Side chains at the interface of a minibinder and a DUF3194 protein

We start with a 94-residue minibinder that lays one strand alongside a strand of its target and rests two helices against the neighbouring surface. The target is a DUF3194 domain-containing protein from Methanobrevibacter, possibly just one domain of it. Every structure and binding outcome here is computed, and none is measured.

Target sequence: MKKLKNLSQEDLDDISEYFSSIVNDSILYNIPSKEISDLDVKIEVSYENGKLDVDIDVDIELDEFSDAKDEFLEIAISEAYSKLDILIDSNYRE

Starting design: GEKTRTVEITLDNGGLPLEYLIKKWKKLKGKTREEAKEVWKNEFDYKIPVFFDENGNVIEDEEEYIKKLEEELKEREERRKERRERRKKRRRKR

Predicted complex (target, then binder):
Amino acid sequence: MKKLKNLSQEDLDDISEYFSSIVNDSILYNIPSKEISDLDVKIEVSYENGKLDVDIDVDIELDEFSDAKDEFLEIAISEAYSKLDILIDSNYRE
Amino acid sequence: GEKTRTVEITLDNGGLPLEYLIKKWKKLKGKTREEAKEVWKNEFDYKIPVFFDENGNVIEDEEEYIKKLEEELKEREERRKERRERRKKRRRKR
Repeated sequence: MKKLKNLSQEDLDDISEYFSSIVNDSILYNIPSKEISDLDVKIEVSYENGKLDVDIDVDIELDEFSDAKDEFLEIAISEAYSKLDILIDSNYRE
Repeated sequence: GEKTRTVEITLDNGGLPLEYLIKKWKKLKGKTREEAKEVWKNEFDYKIPVFFDENGNVIEDEEEYIKKLEEELKEREERRKERRERRKKRRRKR
């Protein structure tokens, strides 16, 4: 695995906005929007000493009629991280 | 130096127009929970708040629905504030 490029602040902004988009899309793919009463996501992207650290904090409230389970959220987050890995490996490594 | 970026996403499905919510509630009023879930499952594209009377039936009074809707939106905002103070993190290094 090649090392990360030297990332600028603009790169972090782009990565964070991309990740936020794929997290949103992945959650809605795994849990229909009509089953979600409230969804709050916080994403923190940091870069130091050649390492990129991506933190996610998700809070979800399901509709009273929802049959969704907590595992569906974990699957959605895992899928989003997998897509992020592909983006990083394709565009941000030397 | 450390570079960082934080992004917050909120999906707030309570932003649907009041007239839309009233229209959909009218399809549910007076039904039992099980009957209302079936209508919601088969006919609705978006969630709506649903409220039940002492007999377990969807409330039938429009003024009561609007009042409970206003209360629910205020309570949801308060729960969102509390969750943001207690957020759970999921973390991955790259």

The binder's strand, from Lys3 to Leu11, pairs with the target backbone from Tyr47 back to Leu39. The binder's second helix and the following loop surround target Phe65, with salt bridges to target Glu64 and Asp67. Its arginine-rich third helix runs over an acidic target surface that includes Asp38, Asp40, Asp59 and Glu61. Each mutant is built on the best design so far and compared with it.

If we introduce K3L+T6R, the predicted verdict is impaired binding. Binder Lys3 hydrogen-bonds to the backbone of target Leu7, which a leucine side chain cannot do. Binder Thr6 lies against target Lys42, where arginine would bring like charges together. The mutant has no reliable placement, so these explanations are inferences.

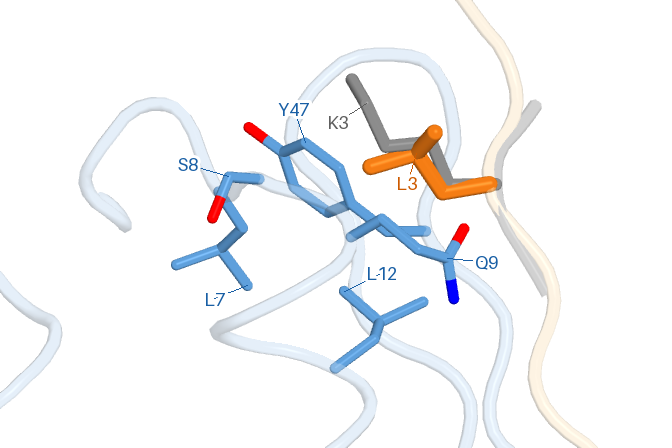
K3L beside target Leu7, Ser8, Gln9, Leu12 and Tyr47, with the old side chain gray, the new one orange and target residues blue. The close-ups each come from a single predicted structure, whose polar contacts are dashed; the text goes by what most predictions agree on, which may be fewer bonds.

Adding R79K+K88L should leave predicted binding about the same. Lysine at binder position 79 keeps the salt bridge to target Glu61, suggesting that either positive side chain can serve. Binder Leu88 loses a backbone hydrogen bond to target Asp57, with no evident net cost. We keep the starting design.

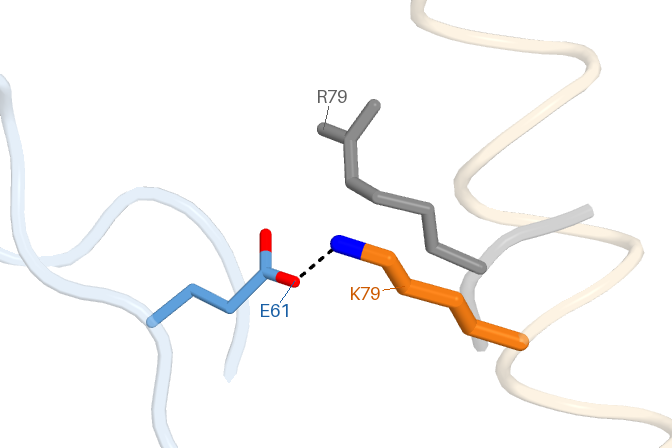
R79K beside target Glu61.

Mutant T6N+R76N has lower predicted affinity than the best design so far. Binder Arg76 reaches target Ser37 and Asp38, and asparagine is shorter and uncharged. At position 6, asparagine also suits a strand less well than threonine. The model cannot settle on a bound arrangement, and either mutation could be responsible.

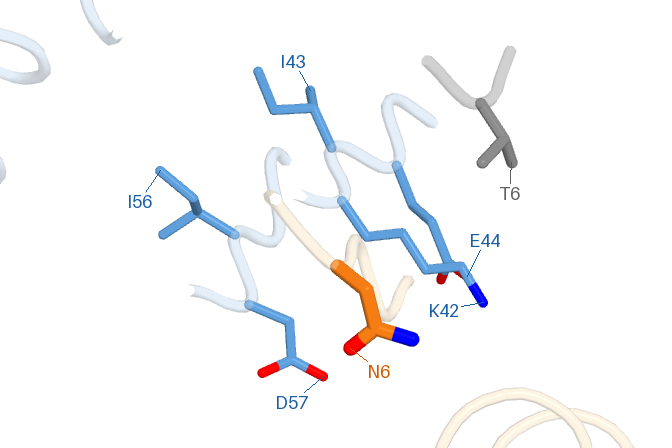
T6N laid onto the earlier design's pose, near target Lys42, Ile43 and Glu44.

For E2D+I9A, the model expects binding to fall. Binder Ile9 nestles against target Ser20 and Val41, and alanine would probably leave a gap there. Aspartate at binder position 2 preserves a negative charge that sat near target Glu48. The new contacts are too uncertain to separate these effects.

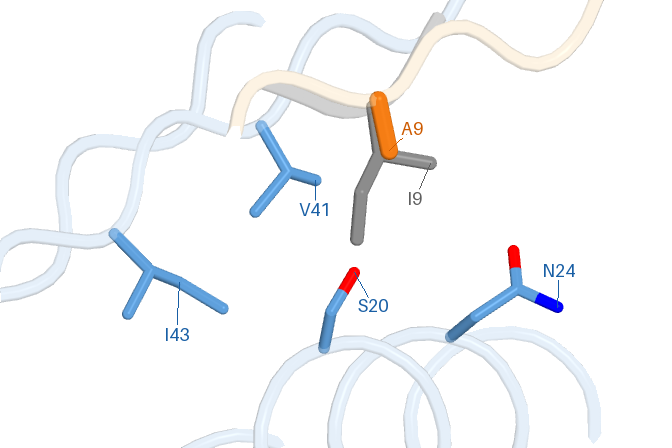
I9A among target Ser20, Asn24, Val41 and Ile43.

In the prediction, T10R+R90V appears neutral. Binder position 10 only grazes the target with either residue. Binder Val90 gives up the arginine's contacts with target Ile56, Glu74, Ile77 and Tyr81, which suggests that this part of the tail contributes less than its contacts imply. Neither mutation is kept.

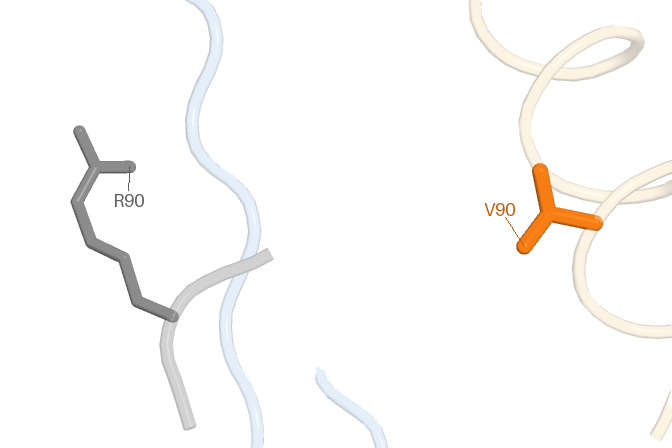
R90V with the old binder laid onto the new pose and no target residue close enough to draw.

With R5F+R84Y introduced, the computed verdict is weaker binding. Binder Arg5 forms salt bridges with target Asp13 and Glu17, and binder Arg84 with target Asp40. Uncharged aromatic rings cannot replace those pairings. That is a plausible cause, though we have no trustworthy structure of the mutant complex.

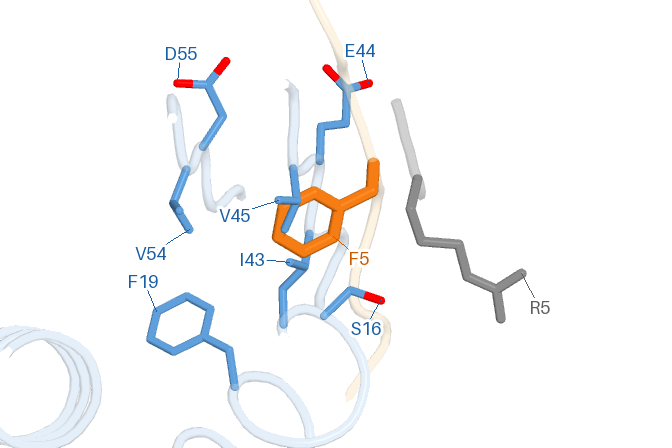
R5F laid onto the earlier design's pose, near target Ser16, Phe19, Ile43 and Val45.

Adding K3L+T4K should make little difference to modelled binding. Binder Leu3 trades the hydrogen bond to target Leu7 for packing against target Leu12 and Tyr47, while binder Lys4 keeps the threonine's contacts. We do not carry this pair forward, but its tolerance points toward T6R as the trouble in K3L+T6R.

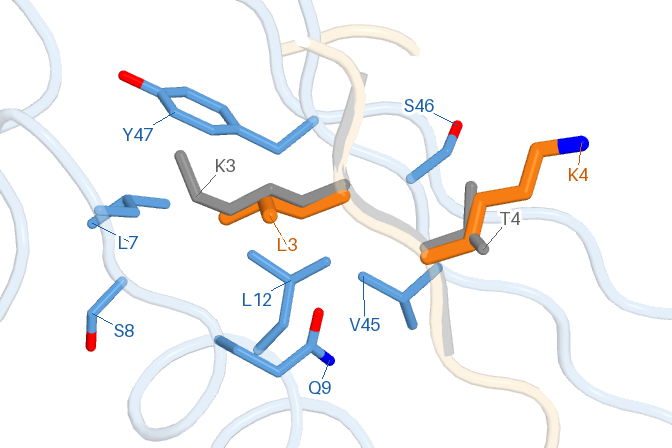
K3L+T4K near target Ser8, Gln9, Leu12, Ser46 and Tyr47.

Mutant K37Y+R83A comes out lower in predicted affinity. Binder Lys37 lies against target Phe65 and pairs with Asp67, while binder Arg83 bridges target Asp38, Asp40 and Glu61. Both mutations remove positive charge facing acidic groups, which may explain why the model finds no convincing placement.

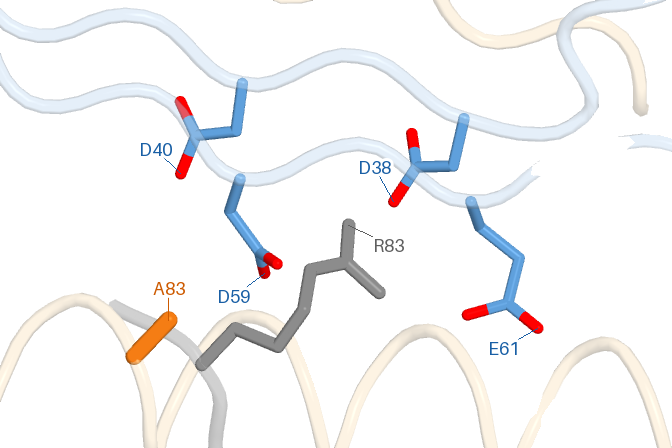
R83A near target Asp38, Asp40, Asp59 and Glu61.

For K3E+E71K, the model expects binding to hold. Binder Glu3 keeps the backbone pairing with target Tyr47, hydrogen-bonds to target Gln9 and touches Leu12. Binder position 71 makes no lasting contact either way. Position 3 seems to accept quite different side chains while its backbone stays paired. The starting design remains our reference.

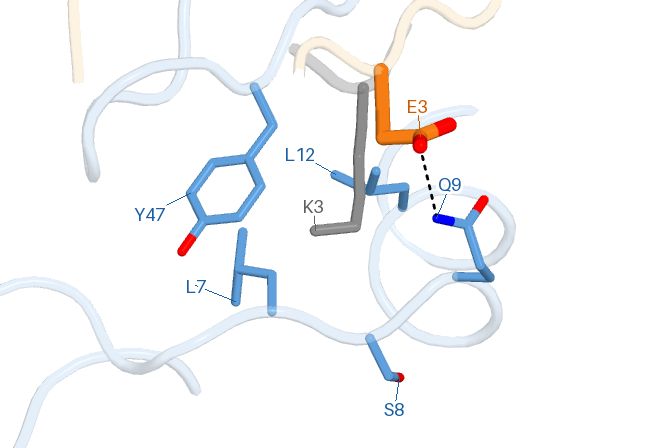
K3E beside target Leu7, Gln9, Leu12 and Tyr47.

By the calculation, K3L+E72Y appears to boost binding. Binder Leu3 again settles against target Leu12 and Tyr47. Binder Tyr72 only brushes target Ser37, and binder Lys47 gains a salt bridge to target Asp63. Removing a negative charge near an acidic target may help, but neither mutation is tested alone. This becomes the best design so far, and both carry forward.

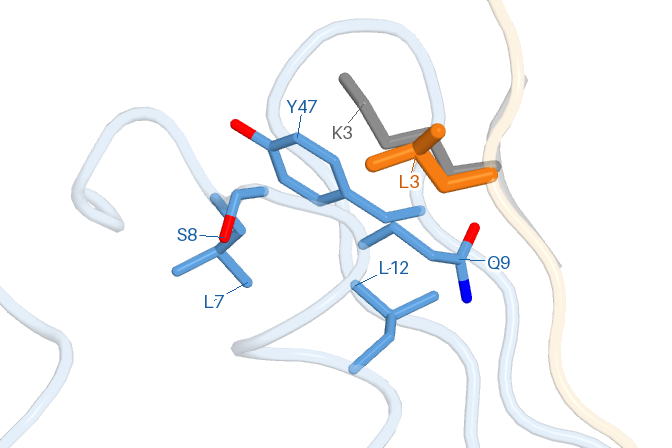
K3L beside target Ser8, Leu12 and Tyr47.

If we introduce K37E+R92K, the predicted verdict is a large impairment. Binder Glu37 puts a negative charge where lysine paired with target Asp67, whereas R92K keeps the charge of a residue only lightly in contact. Repulsion at position 37 is the likelier cause, though the mutant has no dependable bound structure to show it.

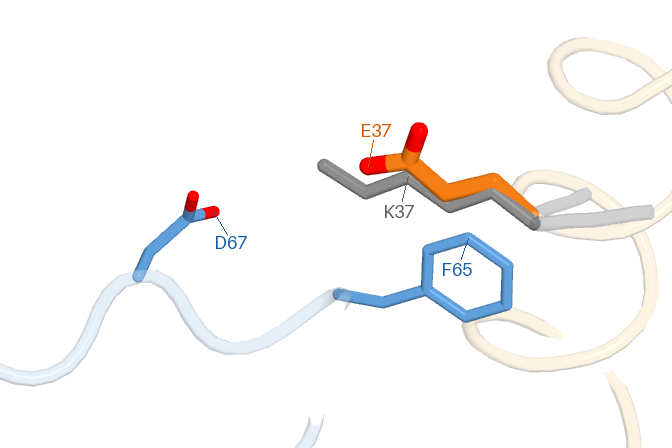
K37E beside target Phe65 and Asp67.

Adding K47P+K88Y should make predicted binding much tighter. Binder Pro47 loses the salt bridge to target Asp63 but still rests against target Lys34, Ser37 and Asp63. Binder Tyr88 makes no consistent contact, while binder Asn13 gains a hydrogen bond to the backbone of target Ser33. Proline may steady the loop, but the contacts alone do not explain so large a gain. Both mutations join the best design so far.

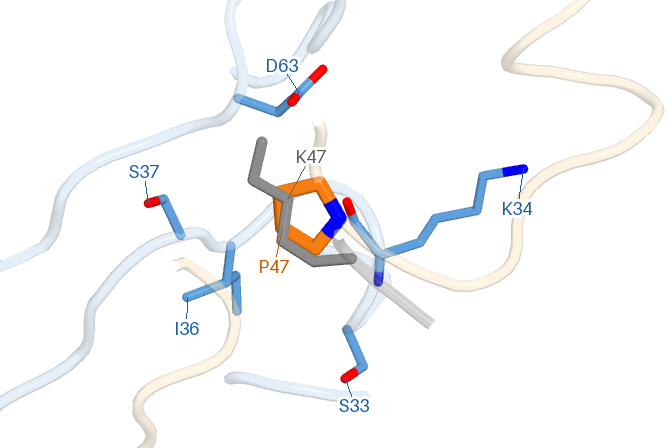
K47P near target Ser33, Lys34, Ser37 and Asp63.

Mutant P47D+R90H has far lower computed affinity than that design. Binder Asp47 hydrogen-bonds to target Ser37, but it brings a negative charge close to target Asp63 and gives up proline's rigidity. Its neighbour Ile48 loses its hold on target Asp63 and Phe65. Binder His90 exchanges a salt bridge to target Asp57 for contacts with target Ile56, Ile77 and Tyr81. The disturbed loop looks the likelier cause.

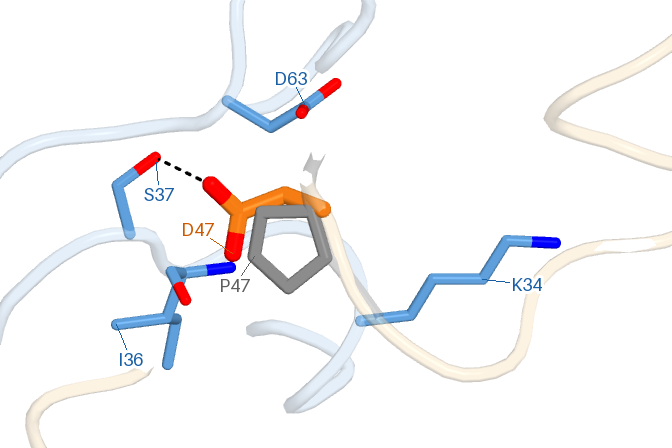
P47D near target Lys34, Ile36, Ser37 and Asp63.

For E8P+L11I, the model expects binding to fall sharply. Binder Pro8 loses the contact with target Lys42, and proline, lacking a backbone amide hydrogen, generally fits poorly within a strand. Binder Ile11 stays paired with target Leu39 but shifts its packing from target Ile36 to Leu28. Binder Gly14 also loses its backbone bond to target Ser37, so the disturbance may spread beyond the strand.

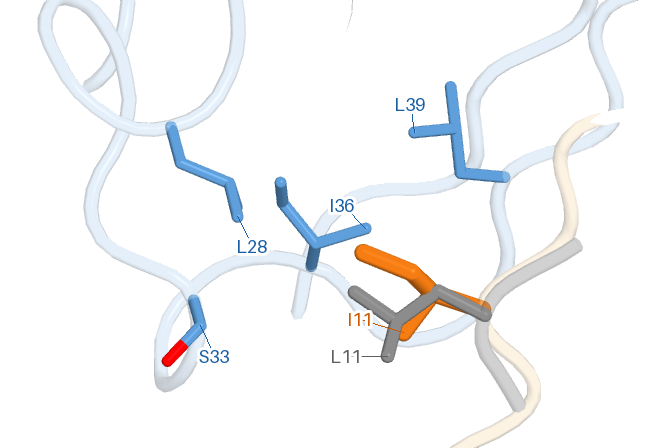
L11I among target Leu28, Ser33, Ile36 and Leu39.

As modelled, I48W+R91A appears to compromise binding. Binder Trp48 keeps the backbone hydrogen bond to target Asp63 but no longer lies against target Phe65, perhaps because the larger ring fits badly. Binder Ala91 removes a like-charge encounter with target Lys42, along with most of the packing there.

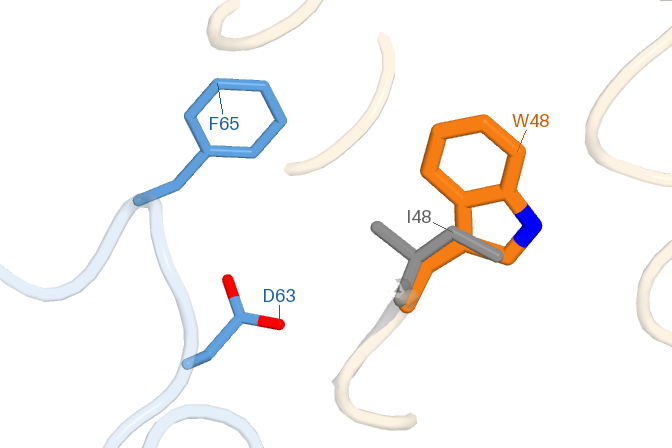
I48W beside target Asp63 and Phe65.

With L11M+Y46P introduced, the predicted verdict is much weaker binding. Binder Met11 keeps the backbone pairing with target Leu39, but its side chain leaves that residue for target Leu28 and Ser33. Binder Tyr46 hardly meets the target and Pro46 has no stable contact, so any harm there may come through loop shape. Binder Asn13 also loses hydrogen bonds to target Ser33 and Ile36.

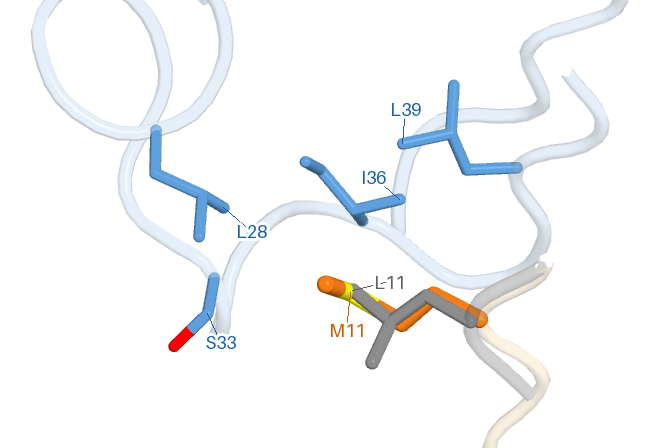
L11M among target Leu28, Ser33, Ile36 and Leu39.

Adding L3P+L11M should weaken modelled binding. Binder Pro3 still touches target Leu12 but loses the backbone pairing with target Tyr47 that lysine, leucine and glutamate can all make. Binder Met11 again gives up side-chain packing against target Leu39. Both ends of the strand change, and either could account for the loss.

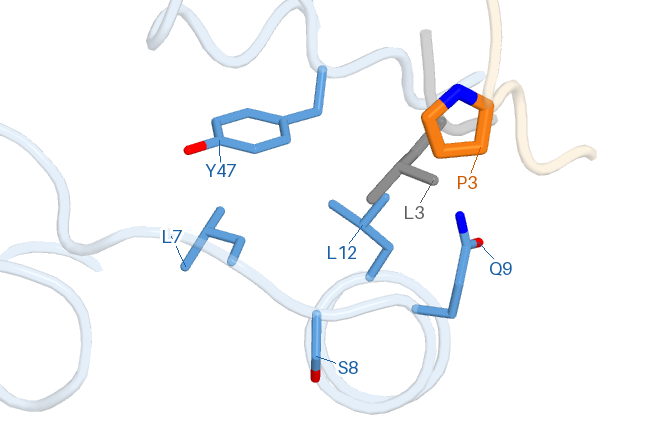
L3P beside target Ser8, Gln9, Leu12 and Tyr47.

Mutant T10N+W40V ranks lower in predicted affinity. Binder Trp40 spans target Lys34, Glu35, Asp63 and Phe65, and the much smaller valine reaches only Phe65. Binder position 10 stays at the fringe of the interface, so the lost tryptophan surface is the more natural explanation.

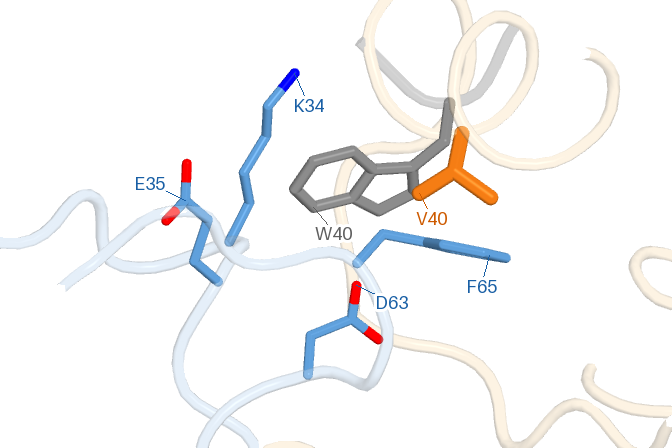
W40V near target Lys34, Glu35, Asp63 and Phe65.

For W40E+R87K, the model expects binding to drop steeply. Binder Glu40 loses much of the tryptophan's packing and sets a negative charge near target Asp63. Binder Lys87 only skims target Asp57, where arginine bridged target Asp40, Asp57 and Asp59. Keeping the charge may not be enough at position 87, though we cannot divide the loss between the mutations.

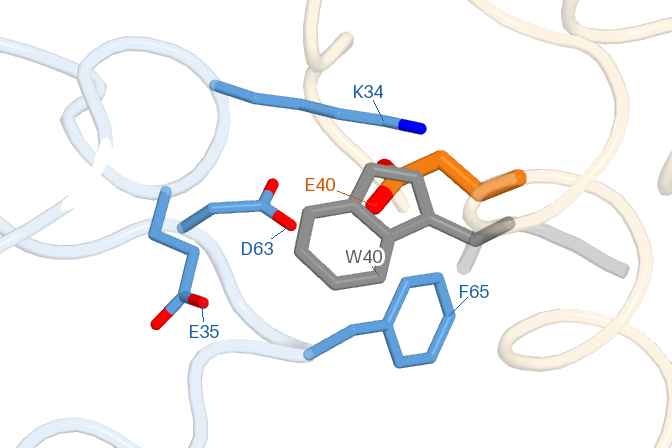
W40E near target Lys34, Glu35, Asp63 and Phe65.

The best design overall carries K3L+K47P+E72Y+K88Y. Its predicted binding is far better than that of the start, and its interface is modelled with confidence. In that structure, binder Tyr72 hydrogen-bonds to target Glu61.

Final design: GELTRTVEITLDNGGLPLEYLIKKWKKLKGKTREEAKEVWKNEFDYPIPVFFDENGNVIEDEEEYIKKLEEYLKEREERRKERRERRYKRRRKR

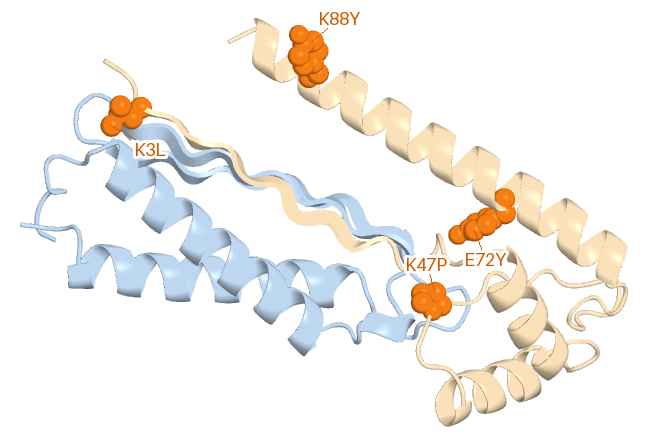
The whole final complex, with the target pale blue, the binder pale orange and the side chains that differ from the start as orange spheres.

So what does this target want from a binder? The predictions favor an unbroken strand paired with the target from Leu39 to Tyr47. On the binder, that means hydrophobic side chains at Ile9 and Leu11, a positive Arg5 facing target Asp13, and threonine at position 6. Leucine packs well at position 3, although charged residues are tolerated there. Around target Phe65 and Asp63, the predictions favor the binder's broad Trp40 ring, an aliphatic Ile48, proline at position 47 and a positive Lys37 reaching target Asp67.

Along the acidic surface, they favor binder arginines at positions 76, 80, 83 and 87, with lysine acceptable at 79, while the tail beyond makes shifting contacts and seems less demanding. The best design also has tyrosines at 72 and 88, but because mutations come in pairs, every single-position preference is an inference. The predictions argue against proline in the binder's strand or at position 46, negative charge at 37, 40 or 47, a bulky ring at 48, and small side chains in place of Ile9, Trp40 or Arg83.